# Reading the interface between a minibinder and a RES domain-containing protein

The surface this binder covers is largely nonpolar: an alanine-rich helix flanked by loops rich in proline and leucine. It belongs to the target, a RES domain-containing protein from Oxalobacteraceae. The 77-residue minibinder lays its second helix across this surface, with its third helix alongside.

Target sequence: MTNSTATVAILRLPRLPQLPTALQTVRCDPATLYRVSGHATDEPYFGRANTYRFDDPHPQVAARFGTCYLGASLAVALAETLLHDRNPIHNHFMVGLAVIQARFVIRLTGEMLILANLTGAALRKLGDHAGLSGTSSYATTKAWSAAIHAHPDAVDGMLYMSRHKNDETALVLFHRAAPKLAMASATPLSVHPDFGQVATQLGIRSAWP

Starting binder sequence: MSEKEKKEKKQVEEKGIELGKLIEELLRKAKSVSLGFIGRFLQVLFYALKYDDKIPNEEKNKILDEIKEYVKELLKQ

In silico complex, binder last:
């Protein structure tokens, strides 16, 4: 009898008939997207640092594809950047004033984007991995991203559910989308006309000196 | 590091080399979009796991064994 400990760590890999031959996609107008960035120029920026959920984990930086993270709303973009590793204290998130002052809201213009739709059950088919659930949440999502990036449909990026804003979507774009895009504006976050309303909505309070 | 931990680390390295070769064979022999997709997924999962310092080597060894058996099944088709 082979050992039973192997069965406890079994990956729940999809059967061949359940693997996609064509990706489910949606169209997305880049003008509807929001990005919160530390930079007012050279946007949209496609990073290769391998720090985020859908980043290419290739050990050689030069071999990595680049990624750019956005939200379908300013609220999602703020939640995904400023709040992603924070827990609320008495229904509030405390964010340093310097952090807020260092950020810009980036708006885009360009051609329609074609995005793989990762909302719902598709991510669970490949992400149900008992051995990873308690130690690293990103190995599976990074593998999914790389497989989608290499898929012959050559999609511009992926649409996924935000961890931090219920029922709203977040996006990651692959660097191949860059020729379709241009920066329409970069507005300092602290003076953005919607920041006050969105900060209240998300429960963000700045630390006061 | 204990002798057990040294042995487990060496096993991860050895299994990683073997698995890497099997995944490359799978990608070369992929006859369908579906096999190409899963092969790329497994390739990236493999090196994401290999370089993840948060996963104990004992657990990495179990996961690598499971991936290896899955790749062998795919190669039989």
């Amino acid at each position: 009898m082979t050992n039973s400990t192997a069965t406890v760590a079994i990956l729940r890999l999809p059967r061949l008939p359940q693997l996609p031959t064509a990706l489910q996609t949606v169209r997305c107008d880049p003008a509807t997207l929001y990005r919160v960035s530390g930079h007012a120029t050279d946007e949209p920026y496609f990073g290769r640092a391998n720090t985020y959920r859908f980043d290419d984990p290739h050990p050689q930086v030069a071999a990595r594809f680049g990624t750019c993270y956005l939200g379908a709303s300013l609220a999602v973009a703020l939640a995904e950047t400023l709040l992603h590793d924070r827990n609320p204290i008495h229904n509030h998130f405390m964010v340093g004033l310097a952090v807020i002052q260092a950020r810009f809201v980036i708006r885009l213009t360009g051609e329609m984007l074609i995005l793989a739709n990762l909302t719902g059950a598709a991510l669970r088919k490949l992400g149900d991995h008992a051995g990873l659930s308690g130690t690293s949440s990103y190995a599976t999502t990074k593998a999914w991203s790389a497989a989608i990036h290499a898929h012959p449909d050559a999609v511009d990026g992926m649409l996924y559910m935000s961890r931090h804003k219920n029922d709203e979507t977040a996006l990651v774009l692959f660097h191949r989308a860059a020729p379709k895009l241009a920066m329409a504006s970069a507005t300092p976050l602290s003076v953005h006309p919607d920041f006050g309303q969105v900060a209240t909505q998300l429960g963000i309070r700045s630390a006061w000196p | 590091m204990s002798e057990k931990e040294k042995k487990e680390k060496k096993q991860v390295e050895e299994k990683g080399i073997e698995l890497g070769k099997l995944i490359e064979e799978l990608l070369r022999k992929a006859k369908s979009v579906s096999l190409g997709f899963i092969g790329r997924f497994l390739q990236v999962l493999f090196y994401a796991l290999k370089y993840d310092d948060k996963i104990p080597n004992e657990e990495k060894n179990k996961i690598l064994d499971e991936i290896k058996e899955y790749v062998k099944e795919l190669l039989k088709q």

Nothing here is measured; every structure and outcome is a computed prediction. Target residues are always labelled as such, and all others belong to the binder.

## 1. E66Y

Q: If you try E66Y in the starting binder, what do you expect for binding?

A: A large predicted decline. E66, in helix 3, only grazes target L11, yet with tyrosine there the binder cannot be placed reliably. So faint a contact does not explain the loss.

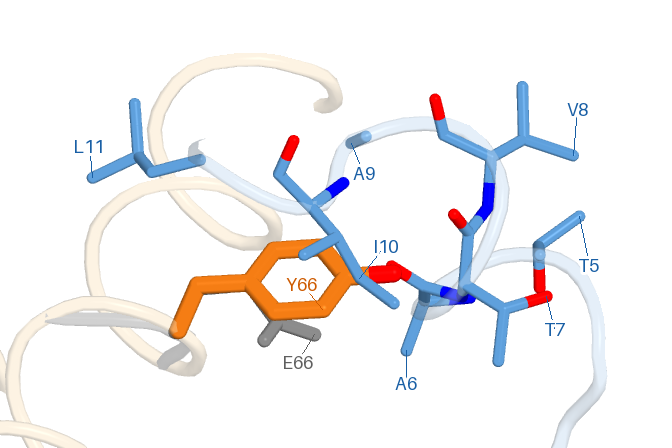
E66Y overlaid on the earlier pose, with the old side chain gray, the new one orange and target residues T5 to L11 blue. Dashes in these pictures mark polar contacts in a single prediction; only those that persist from model to model count as bonds in the text.

## 2. E59S

Q: Would you expect the E59S mutant to bind less well than the best design so far?

A: Yes, much weaker binding is predicted. E59 has no stable target contact, and the mutant has no dependable pose. Serine favors helices less than glutamate does, so it may unsettle helix 3.

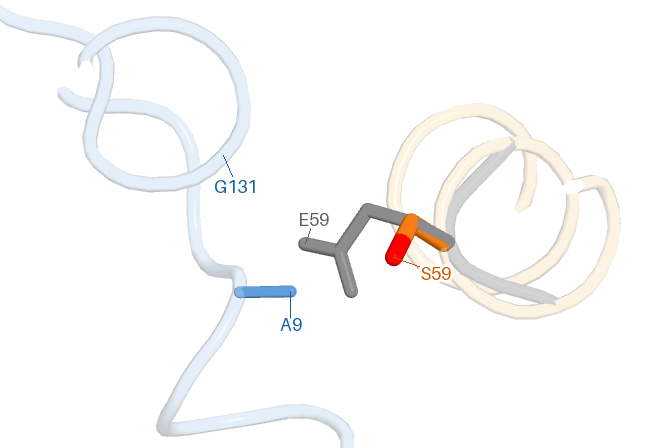
E59S overlaid on the earlier pose, with target A9 and G131.

## 3. K62E

Q: Could you say whether K62E is a favorable change for binding?

A: Yes, strongly favorable in the prediction, and it is carried forward. Neither residue at this helix 3 position holds a steady target contact. Elsewhere, F37 gains target L23, I38 gains target W144, and F41 trades target T140 for target L13. The charge reversal presumably acts indirectly.

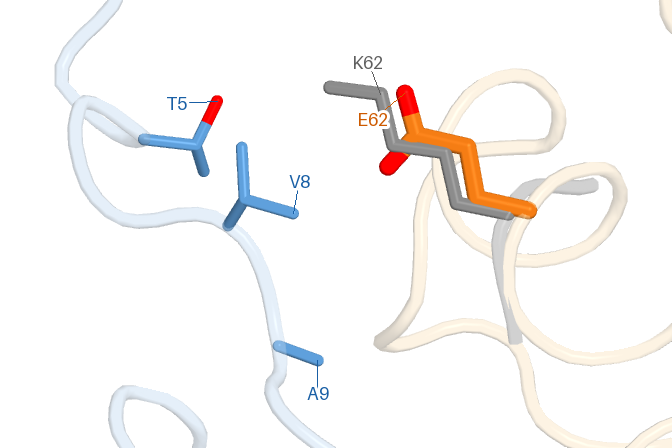
K62E with target T5, V8 and A9.

## 4. Y70E

Q: For binding, is the Y70E mutant an upgrade or a downgrade?

A: A steep predicted downgrade. Y70, in helix 3, rests against target L13 and P14 and hydrogen-bonds to the latter's backbone. Glutamate keeps none of this, and the binder shifts. A carboxylate probably suits this nonpolar loop poorly.

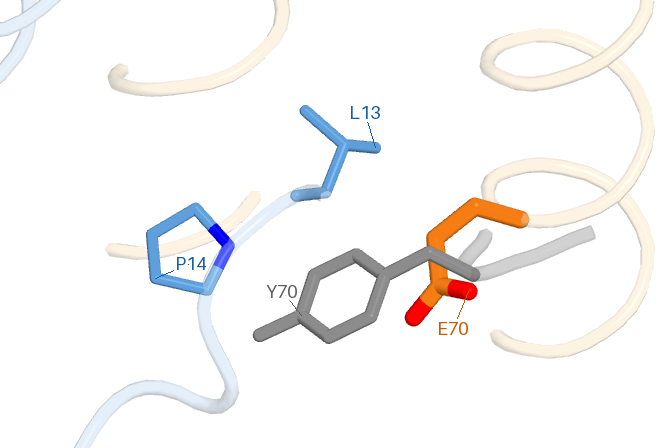
Y70E with target L13 and P14.

## 5. Y70R

Q: Is there any binding benefit from Y70R?

A: None; it is modelled as a serious liability. Arginine merely brushes target L16, giving up tyrosine's packing and its hydrogen bond to target P14. A long, flexible hydrogen-bond donor apparently cannot replace one held on a rigid ring.

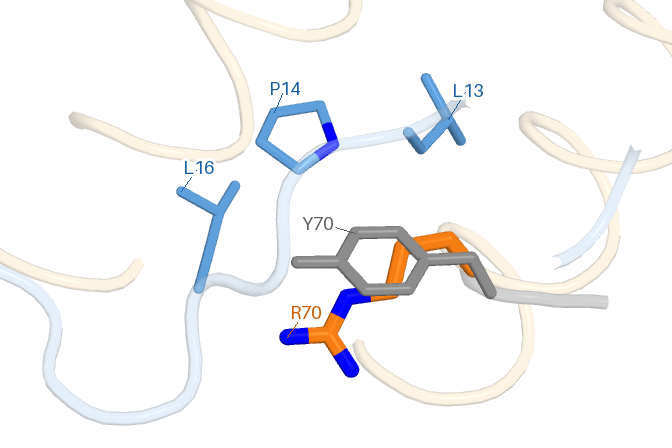
Y70R with target L13, P14 and L16.

## 6. Y51F

Q: What outcome would you anticipate from Y51F?

A: Essentially no predicted change, so tyrosine stays. Either ring reaches from helix 2 to target P59. Aromatic faces sit well against proline, and the hydroxyl seems dispensable here.

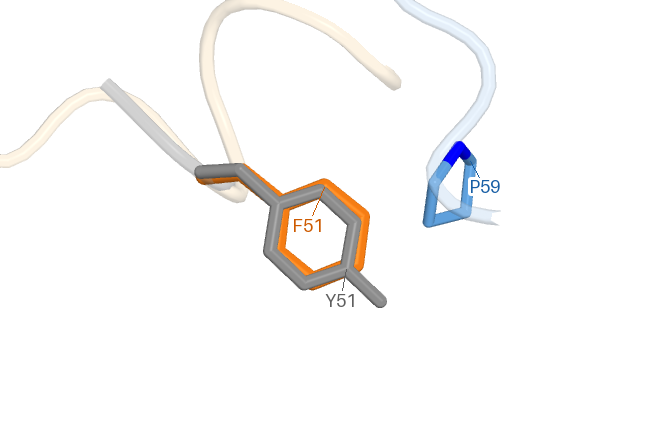
Y51F with target P59.

## 7. R40Y

Q: Should the R40Y mutant bind less well than the best design so far?

A: Yes, far weaker binding is expected. R40, in helix 2, lies against target A147 and A150, whereas the mutant's placement is uncertain. Arginine may bend along the target helix in a way a stiff ring cannot.

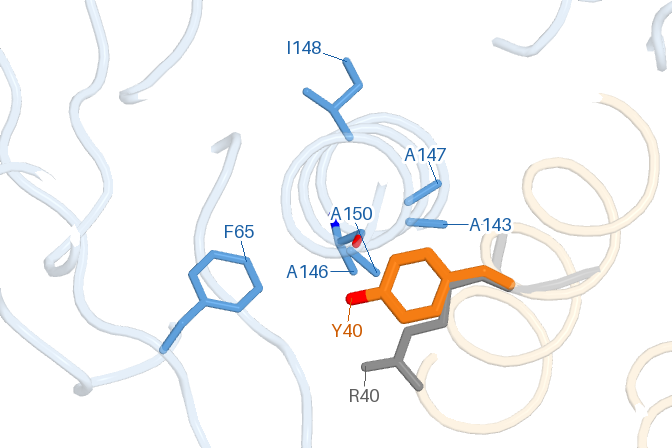
R40Y overlaid on the earlier pose, with target residues including A146, A147 and A150.

## 8. I55G

Q: Is I55G a favorable mutation?

A: No, it is computed to be very unfavorable. I55 reaches from a binder loop to target L132. Glycine loses that contact, and F37 and I38 lose some of theirs. Lost hydrophobic packing and a looser loop could both contribute.

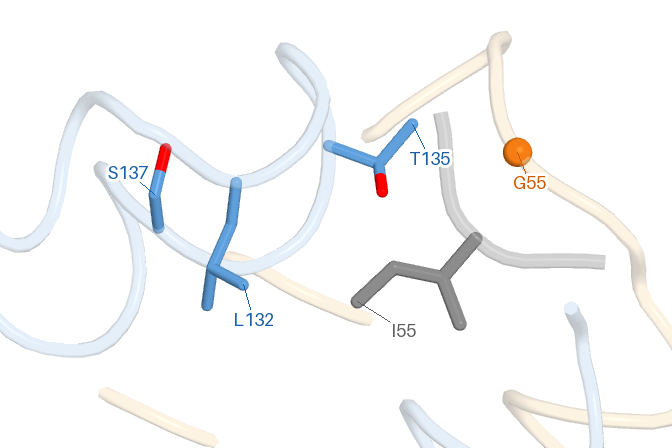
I55G with target L132, T135 and S137.

## 9. Y70F

Q: Does Y70F upgrade or downgrade binding?

A: It is a large predicted downgrade. Phenylalanine still meets target L13 but loses both the packing and the backbone hydrogen bond with target P14. Taken with the glutamate and arginine mutants, this suggests that the position needs ring and hydroxyl together.

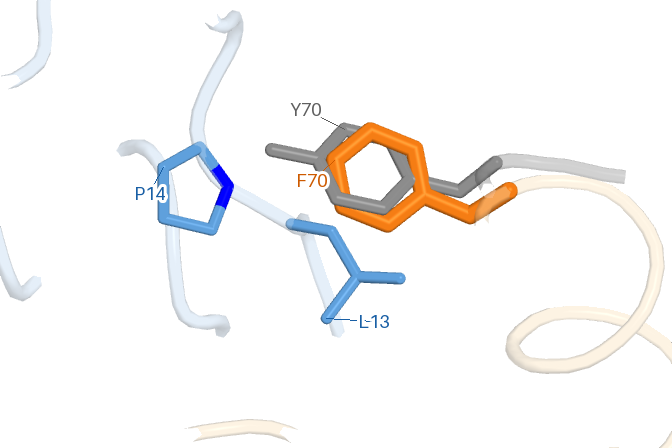
Y70F with target L13 and P14.

## 10. F41W

Q: Does F41W bring any binding benefit?

A: No, it is a major predicted liability. F41, in the middle of helix 2, nestles among target L13, A143 and W144. With tryptophan, no trustworthy arrangement of the complex emerges, perhaps because the larger ring does not fit.

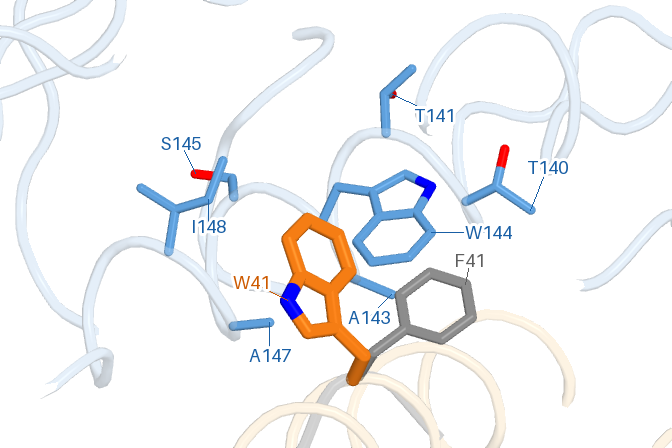
F41W overlaid on the earlier pose, with target residues including T140, A143 and W144.

## 11. E59L

Q: If you make E59L, what happens to binding?

A: It is predicted to decline. E59 now skims target T7, while leucine contacts target G131. I63 and E66 pick up target H129, but F37 loses target L23 and I38 loses target P14 and W144. Both serine and leucine remove a negative charge here, which may be their shared drawback.

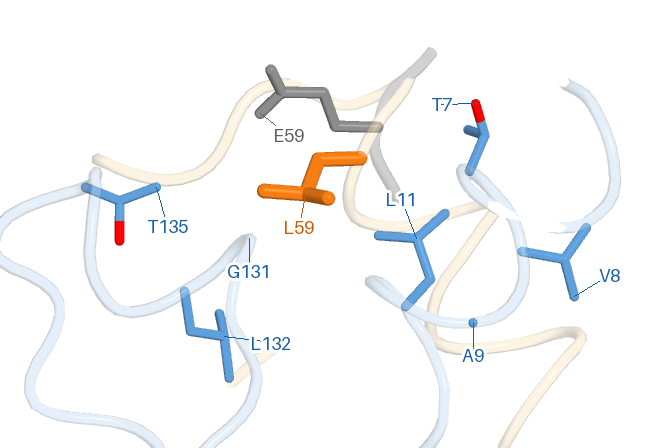
E59L with target residues including T7, G131 and L132.

## 12. L49V

Q: Would you expect weaker binding from L49V than from the best design so far?

A: No, better binding is predicted, and L49V is kept alongside K62E. Both side chains at this helix 2 position make only glancing contact with target L132 and A139. Elsewhere, F37 swaps target P20 for target L19, F41 regains target T140 and Y70 gains target R15, while I38 loses target P14 and L19. The smaller residue may let the helix settle differently.

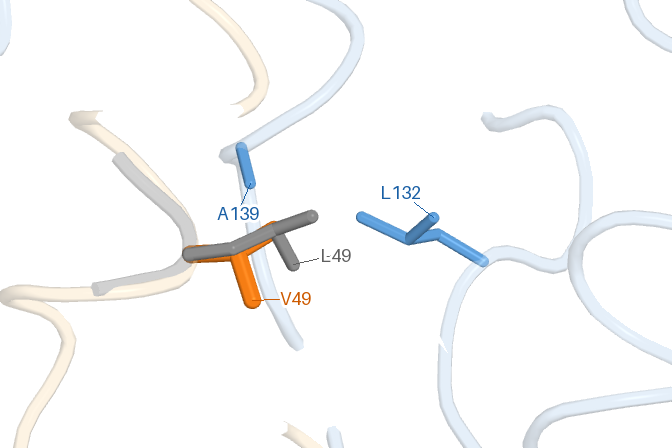
L49V with target L132 and A139.

## 13. E66Y

Q: With K62E and L49V in place, is E66Y favorable?

A: It is neutral in the prediction and is not kept. Glutamate only grazes target I10, whereas tyrosine lies against target V8, L11 and L13 and hydrogen-bonds to the backbone of target L11. However, D52 loses its hydrogen bond to target S137 and E73 its salt bridge with target R15, so gains and losses may cancel. The contrast with mutant 1 shows how much a mutation depends on its background.

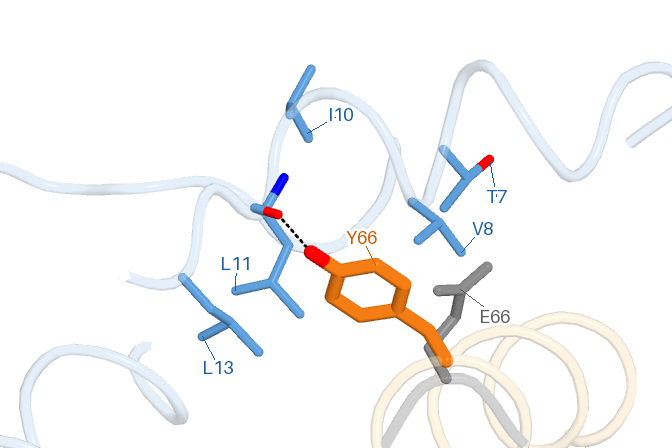
E66Y with target T7, V8, I10, L11 and L13.

## 14. V44A

Q: Is the V44A mutant an upgrade or a downgrade?

A: A predicted upgrade, and it is carried forward. V44, in helix 2, contacts target P57, A143 and A146, and alanine gives up only the last. Meanwhile I38 regains target L19, Y47 gains target P57, and F41 trades target T140 for target P14. Less bulk plausibly lets the helix sit more snugly.

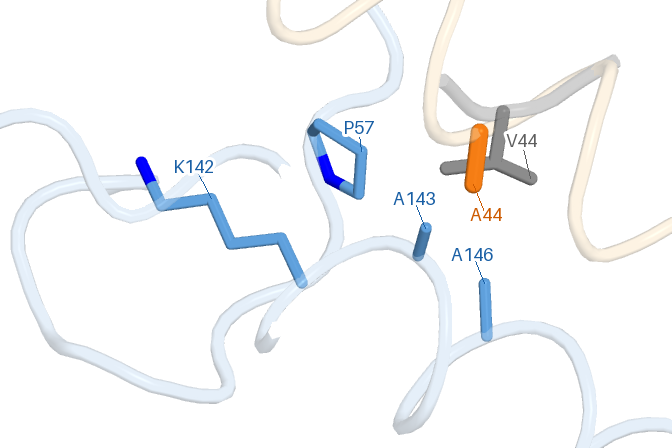
V44A with target P57, K142, A143 and A146.

## 15. L35I

Q: Is anything gained from L35I?

A: Neither benefit nor harm is predicted, and leucine stays. Both isomers just reach target L16 from helix 2. Y70 loses a hydrogen bond to that target residue's backbone, at no evident cost.

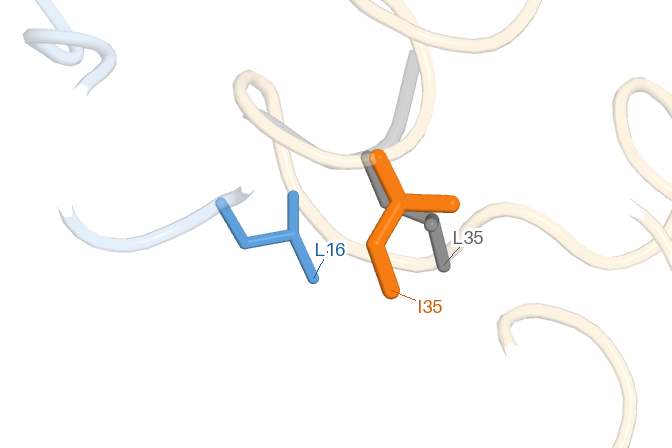
L35I with target L16.

## 16. Y47F

Q: What would you anticipate from Y47F?

A: About the same modelled binding, so tyrosine remains. Both rings extend from helix 2 over target P57, H58 and P59. As at position 51, the ring appears to do the work.

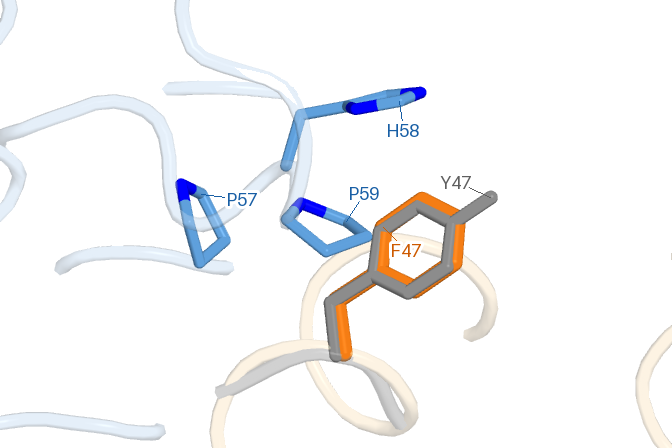
Y47F with target P57, H58 and P59.

## 17. I38A

Q: Would the I38A mutant bind less well than the best design so far?

A: No, comparable binding is expected, and the mutation is not adopted. I38, in helix 2, presses against target P14 and L19, while alanine only brushes target L16. The contacts do not explain why this costs so little.

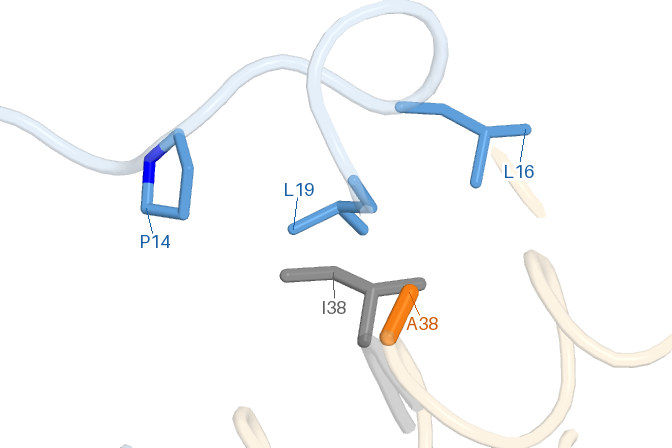
I38A with target P14, L16 and L19.

## The best design and what the target wants

The best design overall carries V44A, L49V and K62E, and is predicted to bind far better than the start.

Final sequence: MSEKEKKEKKQVEEKGIELGKLIEELLRKAKSVSLGFIGRFLQALFYAVKYDDKIPNEEKNEILDEIKEYVKELLKQ

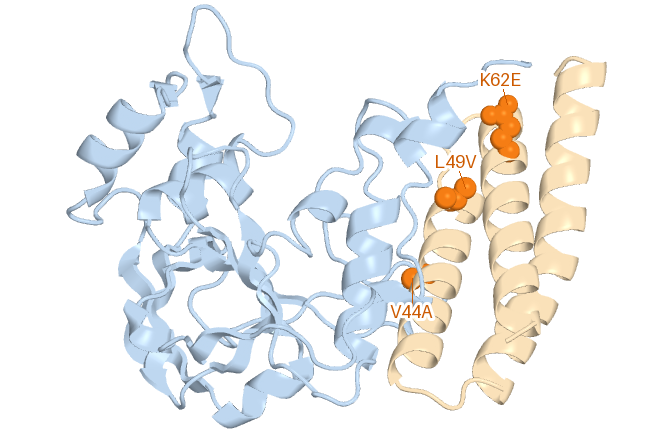
The final complex, with the target pale blue, the binder pale orange and the side chains changed by V44A, L49V and K62E as orange spheres.

The predictions favor a hydrophobic face on helix 2, with F37 and F41 against the helix around target W144, flanked by V33, L45 and A48. Size matters along this helix: phenylalanine is preferred to tryptophan at 41, alanine to valine at 44, and valine to leucine at 49. Either tyrosine or phenylalanine serves at 47 and 51, beside target P59, while 35 tolerates isoleucine and 38 tolerates alanine.

On helix 3, they favor tyrosine at 70, hydrogen-bonded to the backbone of target P14, and glutamate at 59 and 62. E73 adds a salt bridge with target R15, though no mutant tests it directly. The predictions argue against removing the hydroxyl or introducing a charge at 70, replacing R40 with tyrosine, and trimming the hydrophobic loop residue I55 to glycine.